Designing a minibinder against a family 3 bacterial extracellular solute-binding protein

Target, bacterial extracellular solute-binding protein, family 3: MNLKELKNHFAPTGVLRVSINLGNPVLANRSKETDEPVGVSVDLAKEFAKELGVTAEMILFDSAGKSVEAVTQEYADIGFFAIDPLRGKLINFTAPYILITGSYLVPNTSPIQSMDEIDQFNNRVVVGKGSAYDLYLTRVLKNATIIQAATSPTVVDEFVEIEAEVAAGVTQQLEFDLKRFPNHRLLPGHFMNIKQAMGVPKSKGEFAAEYLWFFVERMKESGFVARSLQRHGIKGALIAPLEGSA

Starting binder: SVRALLLALLKEHGPLPRAALSVRLNGEDDTEEGKRIQSDFIDAIRSVVSRNDDPDENATVFEIATGLQ

In silico complex, binder last:
């Protein structure tokens, strides 16, 4: 085995440059105590850097779009992304490590009882701009109107402010927001499972893609992902199954 | 396929890829236990690839599983 060749695939600068999206606090955030990045994405990045025998340099972004661009422009060596066909053009994704479910939230007084009542002409559905669920709902809703909030964490605030009919987002974020807006409820079921994966630029080649893919499968199989979710107190996210086991 | 073989390795021999990596990262390759773990890991890869007819895929499985050995 040649650890130097492995390093050269991922960390040609001598450190692993890691794109971290702080716009999804379920997966990465700043520690209140140290202001350092923490989360499942950070734990996976550090573990991968350890396998390479290098340190990880965390490059922080406030949005998914900037985080993706850092990887596609090769300012970062790896990143953490919701899998999406448009992003797949320049990035090789692993299989997912975490599934984050998408849900709808409505006022308690709403006549809407189920997800199949959402796609109607008079419904405004508030989503986080550029999120995976924005991209998905834009493709699948035919009659309802999409309203874009600036970021995923601001969706419920905007939904309440404009008195819209529906908010859509990550189930765990909506559950957190319900604490501030108790006269609302989640509809039963999930409209989407958001598939969260690691990624490398396609320019790094097939070996790097397959090695990173296998790293993620190992981290799921070993319980590393499960322990990371538990350590960070993440509720409602699902550990993705090993690829091919569904 | 390469991925199917690597998944078989994990499902059938799950602790060995992790144990072999740990031996290497901790510098324990020369211990008796470290040598046994590395040998068992190589044998596990051989067992999995023995069911596959494509020698290029089998070589790729070895490279991915061992990190370019």
């Amino acid at each position: 085995m040649n650890l130097k060749e492995l390093k050269n695939h991922f960390a040609p600068t001598g450190v692993l440059r890691v794109s971290i999206n702080l716009g999804n606090p379920v997966l990465a955030n700043r520690s209140k105590e140290t202001d350092e990045p923490v989360g499942v994405s950070v734990d996976l990045a550090k573990e991968f850097a350890k396998e390479l025998g290098v340190t990880a340099e965390m490059i922080l972004f406030d949005s998914a779009g900037k985080s993706v661009e850092a990887v596609t422009q090769e300012y970062a060596d790896i990143g953490f992304f919701a899998i999406d066909p448009l992003r797949g053009k320049l990035i090789n994704f692993t299989a997912p490590y975490i599934l984050i479910t998408g849900s709808y939230l409505v006022p308690n007084t709403s006549p809407i009882q189920s997800m199949d009542e959402i796609d109607q002409f008079n419904n405004r559905v508030v989503v986080g701009k550029g999120s995976a669920y924005d991209l998905y709902l834009t493709r699948v809703l035919k009659n309802a109107t999409i309203i874009q909030a600036a970021t995923s964490p601001t969706v419920v605030d905007e939904f309440v402010e404009i008195e819209a009919e529906v908010a859509a987002g990550v189930t765990q974020q909506l559950e957190f927001d319900l604490k501030r807006f108790p006269n609302h409820r989640l509809l039963p079921g999930h409209f989407m499972n958001i598939k969260q994966a690691m990624g490398v630029p396609k320019s790094k080649g097939e070996f790097a893609a397959e090695y990173l893919w296998f790293f993620v499968e190992r981290m799921k199989e070993s319980g590393f992902v499960a322990r990371s979710l538990q350590r960070h107190g993440i509720k409602g996210a699902l550990i993705a199954p090993l690829e091919g086991s569904a | 396929s390469v991925r199917a073989l690597l998944l078989a390795l994990l499902k059938e021999h799950g602790p060995l890829p992790r144990a072999a990596l740990s031996v290497r990262l901790n510098g324990e390759d020369d211990t008796e236990e470290g040598k046994r773990i590395q040998s068992d890991f190589i044998d596990a890869i051989r067992s999995v690839v023995s069911r596959n007819d494509d020698p290029d895929e089998n070589a790729t499985v070895f490279e991915i599983a061992t990190g370019l050995q």

All structures and binding effects described here are computed predictions, not measurements.

1. Q: What verdict would you give leucine in place of the starting binder's Gly67? A: Favorable; predicted binding goes up. Glycine, on helix 3, only grazes target Met1 and Tyr211, whereas leucine rests against Asn2, Phe207 and Tyr211, probably covering exposed nonpolar surface. Binder Arg24 and Glu63 also gain hydrogen bonds to the target's backbone. This design becomes the template, the base for further substitutions.

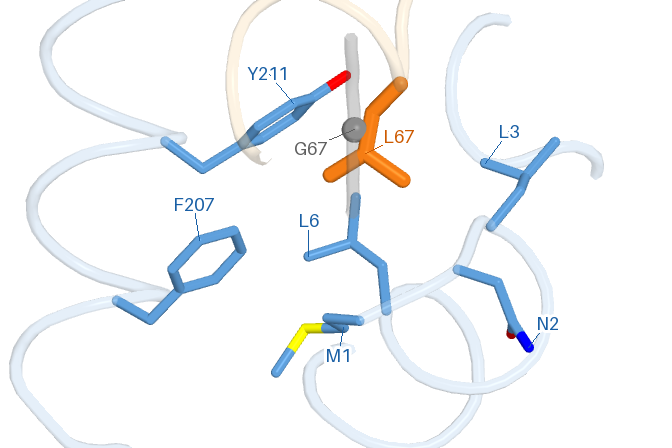
Leucine (orange) in place of Gly67 (gray), with target residues including Asn2, Phe207 and Tyr211 (blue). Only one of the repeated predictions is pictured each time, with dashes for its possible hydrogen bonds; the text goes by what most predictions agree on, which may be fewer bonds.

2. Q: What's the binding verdict on methionine in place of Pro17, isoleucine in place of Leu25 and aspartate in place of Glu28? A: Favorable: stronger predicted binding. Proline merely brushes target Arg218, while methionine lies against both Phe214 and Arg218 and may suit helix 1 better. Isoleucine loosens contact with target Lys50, and loop position 28 stays unengaged. No substitution can be credited alone, and all three enter the template.

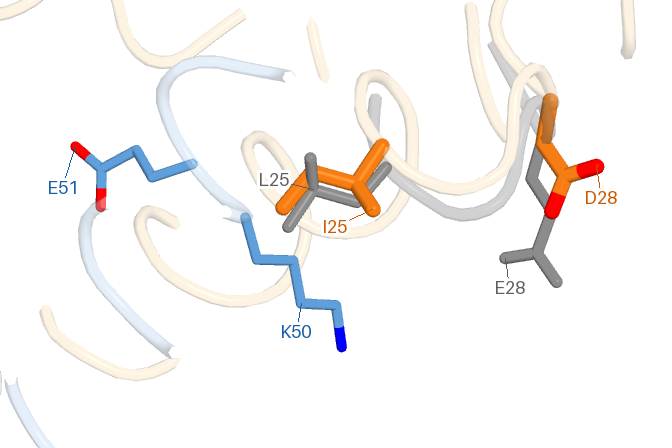
Isoleucine in place of Leu25 and aspartate in place of Glu28, with target Lys50 and Glu51.

3. Q: Is binding enhanced by leucine in place of Arg3, glutamine in place of Met17 and tyrosine in place of Leu67? A: No, it is predicted to be greatly diminished. Position 3 loses its salt bridges to target Glu210 and Glu243, glutamine lets go of target Phe214, and tyrosine keeps only Tyr211 among leucine's target partners. Any of these losses could matter. The template stands.

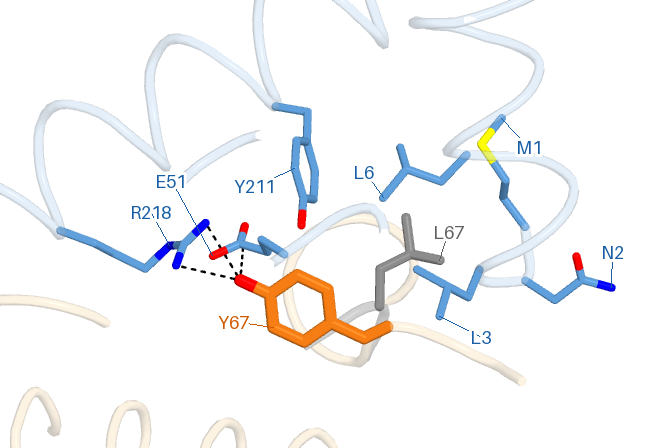
Tyrosine in place of Leu67, with target Asn2, Leu6 and Tyr211.

4. Q: Tighter or looser binding with asparagine in place of Val2, tryptophan in place of Leu6 and asparagine in place of Arg24? A: Much looser in the model, so all are dropped. Tryptophan meets target Trp213 and Phe214 as leucine does, though its bulk may fit poorly. Position 24 loses its hydrogen bond to the backbone of target Glu51, and position 2 its faint contact with target Glu210.

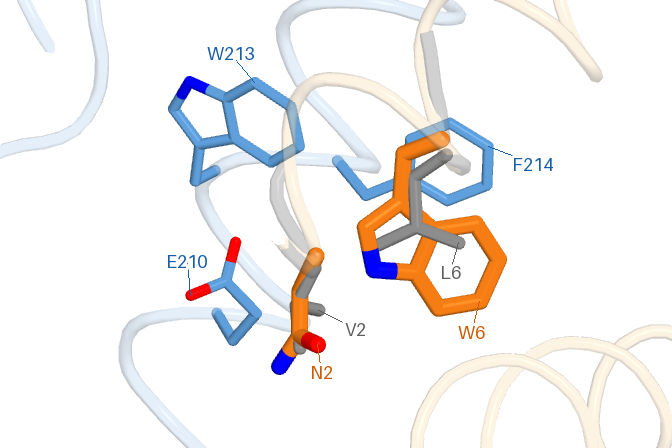
Tryptophan in place of Leu6 and asparagine in place of Val2, with target Glu210, Trp213 and Phe214.

5. Q: Is isoleucine in place of Leu7 an upgrade? A: No, more of a predicted sidegrade. Isoleucine gives up target Glu243 but holds Trp213 and Glu217, suggesting that a similarly sized nonpolar side chain suffices. Leu7 stays.

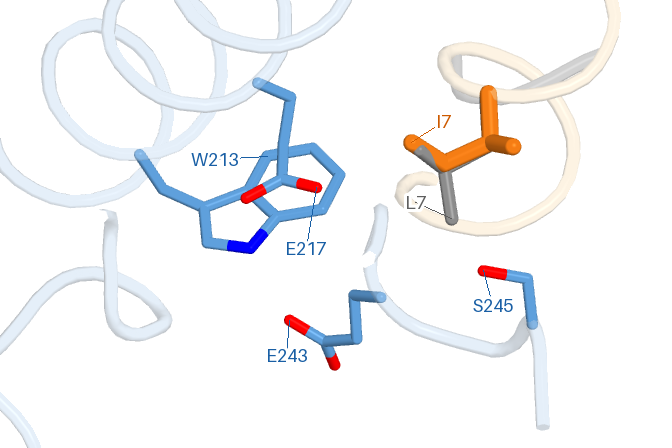
Isoleucine in place of Leu7, with target Trp213, Glu217 and Glu243.

6. Q: What verdict would you give phenylalanine in place of Leu6, lysine in place of Leu10 and phenylalanine in place of Arg24? A: Unfavorable; predicted binding falls steeply. Leu10 nestles among target Phe214, Glu217, Arg218 and Glu221, while lysine offers only a salt bridge to Glu221, plausibly a poor trade. Position 24 disengages, although position 6 retains target Trp213 and Phe214. None is kept.

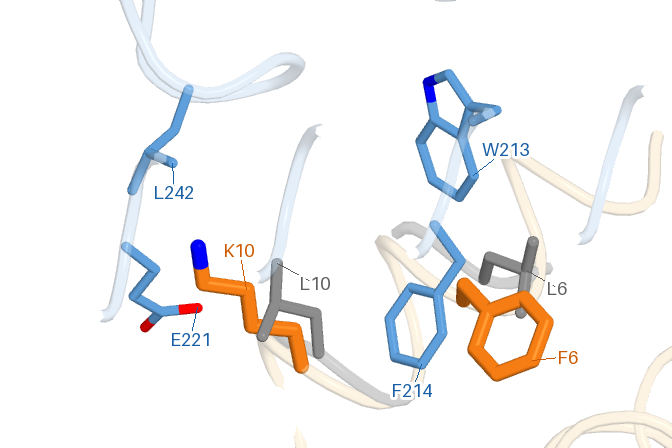
Lysine in place of Leu10 and phenylalanine in place of Leu6, with target Trp213, Phe214 and Glu221, the old binder overlaid on the new pose.

7. Q: What's the binding verdict on histidine in place of Arg3? A: Indifferent: no real change is predicted. Histidine still leans on target Trp213 and replaces the salt bridges to Glu210 and Glu243 with hydrogen bonds. These acids apparently accept a polar partner without a full positive charge. Arg3 remains.

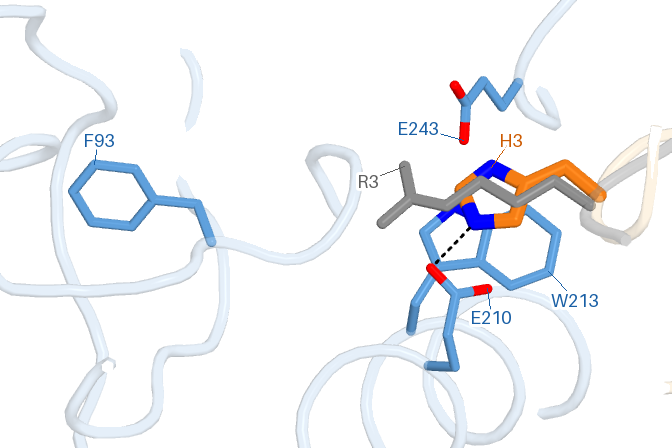
Histidine in place of Arg3, with target Glu210, Trp213 and Glu243.

8. Q: Is binding enhanced by phenylalanine in place of both Leu10 and Ile25, with lysine in place of Glu63? A: No, modelled binding is sharply diminished, and the template holds. Position 10 keeps its partners, but binder Leu7, Lys11 and Met17 lose target Glu217, Leu242 and Arg218 respectively, perhaps because the ring displaces helix 1. Position 25 loses its faint contacts, and position 63 its hydrogen bond to the backbone of target Met1.

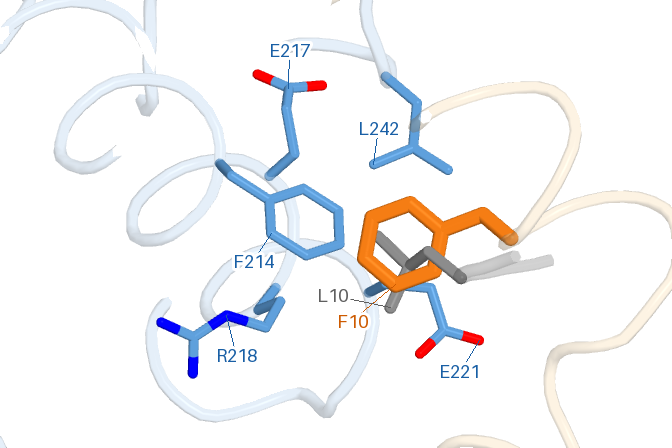
Phenylalanine in place of Leu10, with target Phe214, Glu217, Arg218 and Glu221.

9. Q: Tighter or looser binding with glutamine in place of Ala4? A: Neither, really, by prediction. Neither side chain touches the target consistently, which probably explains the tolerance. Ala4 stays.

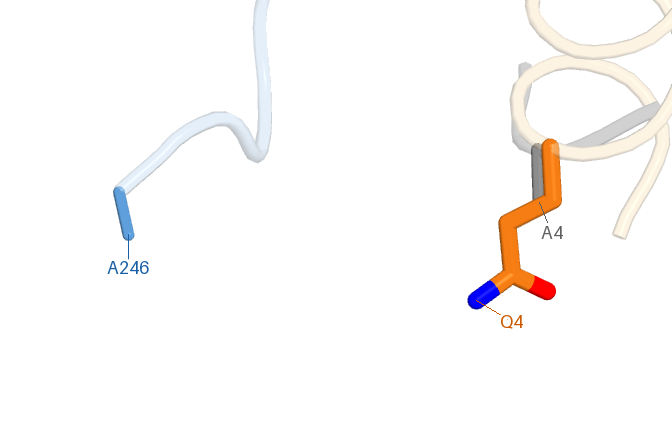
Glutamine in place of Ala4, with target Ala246.

10. Q: Is a design with valine in place of Leu6, glutamine in place of Leu21 and serine in place of Glu63 an upgrade? A: No, a large predicted downgrade, and it is set aside. Valine still reaches target Trp213 and Phe214 but may cover their rings less fully. Glutamine swaps packing against target Glu51 for a hydrogen bond, while serine loses target Met1. The contacts single out no cause.

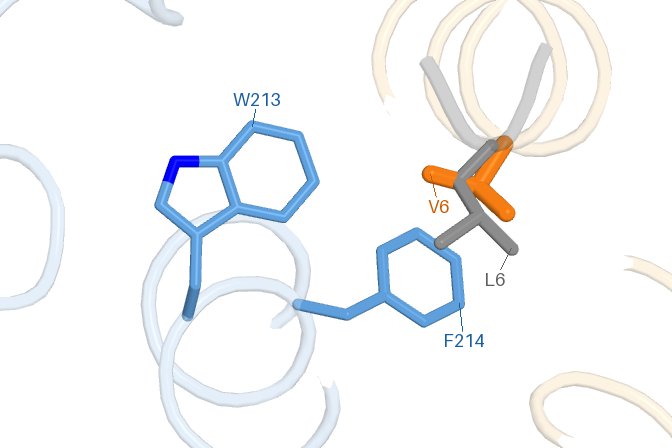
Valine in place of Leu6, with target Trp213 and Phe214.

11. Q: What verdict would you give valine in place of Arg3? A: Unfavorable; expected binding drops sharply. The binder cannot be placed reliably, so its new contacts are unknown. Short, nonpolar valine presumably cannot satisfy target Glu210 and Glu243 as arginine and histidine do. Arg3 is retained.

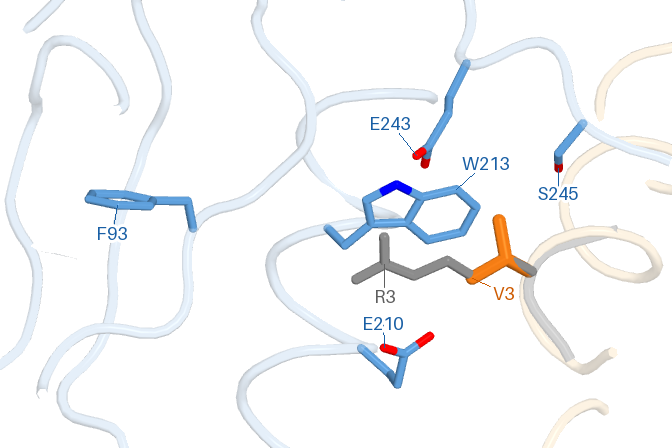
Valine in place of Arg3, overlaid on the template's pose, with target Glu210, Trp213 and Glu243.

12. Q: What's the binding verdict on serine in place of Gly14? A: Indifferent: computed binding hardly moves. Serine turns a glancing contact with target Glu221 into a hydrogen bond, while binder Arg18 slips off target Ser222, possibly cancelling the gain. Gly14 stays.

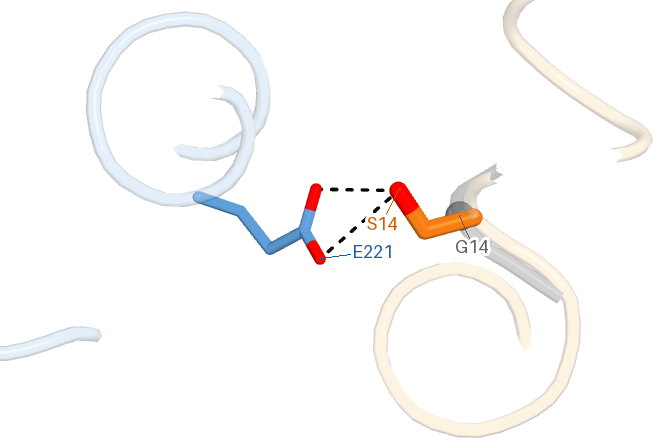
Serine in place of Gly14, with target Glu221.

13. Q: Is binding enhanced by lysine in place of Arg51, arginine in place of Glu63 and asparagine in place of Leu67? A: No, it is essentially unaltered in the model. Positions 63 and 67 leave target Met1 and Asn2 but engage Glu5, through a salt bridge and a hydrogen bond respectively, which may compensate. Asparagine also preserves contact with target Leu6, Phe207 and Tyr211. Binder position 51 remains outside the interface. The template is unchanged.

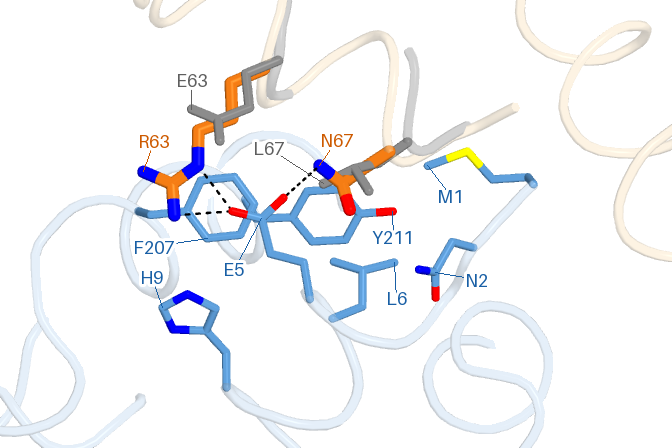
Asparagine in place of Leu67 and arginine in place of Glu63, with target Glu5, Phe207 and Tyr211.

14. Q: Tighter or looser binding with phenylalanine in place of Leu10, proline in place of Gly14 and valine in place of Leu67? A: Far looser, the prediction says. Position 10 trades target Phe214 for Leu242, and the shorter valine misses target Phe207. Proline, like glycine, only skims target Glu221, but could distort helix 1. None is carried forward.

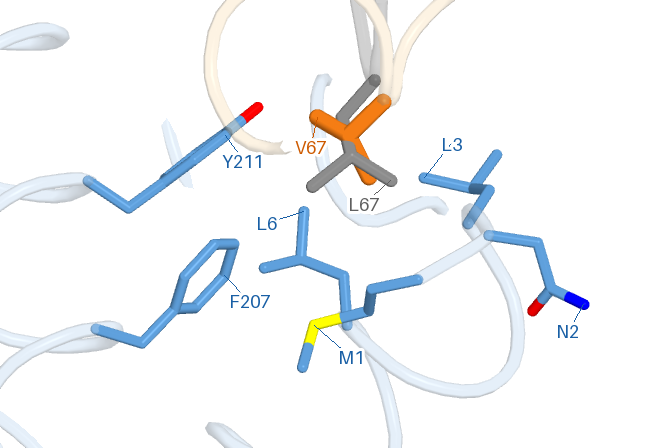
Valine in place of Leu67, with target Asn2, Leu6, Phe207 and Tyr211.

15. Q: Is asparagine in place of both Leu7 and Leu68, with glutamine in place of Arg18, an upgrade? A: No, a predicted downgrade. Position 7 abandons target Trp213 and Glu217, making only a hydrogen bond to the Glu243 backbone. Position 18 loses its salt bridge to target Glu221, and position 68 its hold on target Arg218. The new bond seems insufficient repayment, and the template stands.

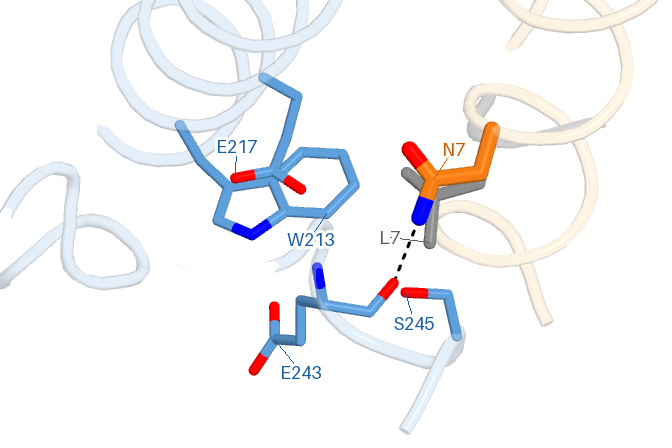
Asparagine in place of Leu7, with target Trp213, Glu217 and Glu243.

16. Q: What verdict would you give isoleucine in place of Leu68? A: Neutral; predicted binding is flat. Isoleucine keeps target Arg218 and adds Phe214, so an extra contact need not bring a benefit. Leu68 stays.

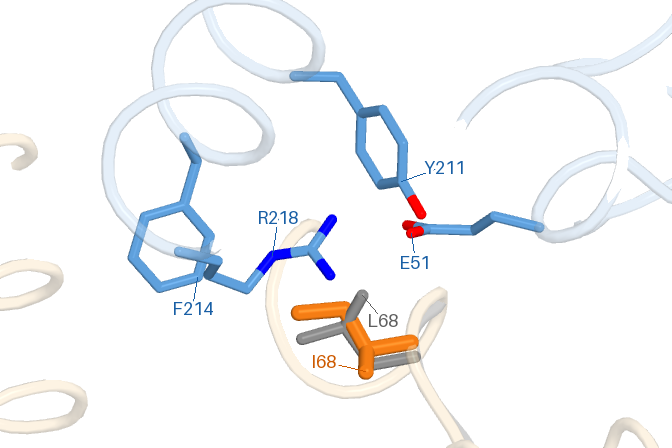
Isoleucine in place of Leu68, with target Phe214 and Arg218.

17. Q: What's the binding verdict on leucine in place of Arg3, tyrosine in place of Gly14 and asparagine in place of Arg18? A: Unfavorable: much weaker predicted binding. No trustworthy bound arrangement emerges, so contacts cannot settle why. Removing the arginines that pair with target Glu210, Glu243 and Glu221 plausibly contributes, as might tyrosine's bulk where glycine sits near Glu221. All three are discarded.

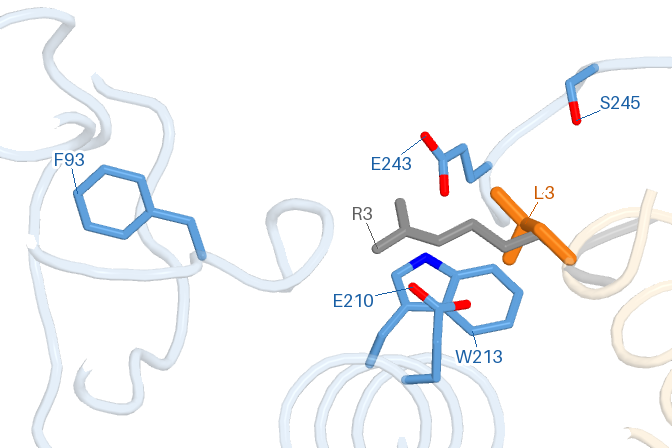
Leucine in place of Arg3, overlaid on the template's pose, with target Glu210, Trp213 and Glu243.

The best overall is design 2, which carries Met17, Ile25, Asp28 and Leu67 and is predicted to bind far better than the start: SVRALLLALLKEHGPLMRAALSVRINGDDDTEEGKRIQSDFIDAIRSVVSRNDDPDENATVFEIATLLQ

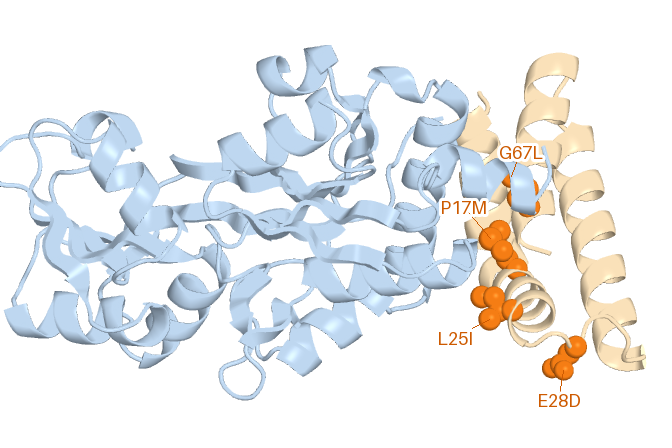
The final complex, with the target pale blue, the binder pale orange and side chains that differ from the start as orange spheres.

The predictions favor a nonpolar face on binder helix 1, with Leu6, Leu7, Leu10 and Met17 covering the target helix around Trp213 and Phe214. Polar contacts flank it: arginine or histidine at position 3 for target Glu210 and Glu243, Arg18 for target Glu221, and Arg24 for the backbone of target Glu51. On helix 3, they favor a side chain at position 67, such as leucine, that reaches both target Phe207 and Tyr211.

The clearest thing to avoid is valine, and probably leucine, at position 3. Resizing binder Leu6, replacing Leu10 with lysine or phenylalanine, making Leu7 polar, and removing Arg18 or Arg24 also accompany weaker predicted binding, although each is seen only alongside other substitutions.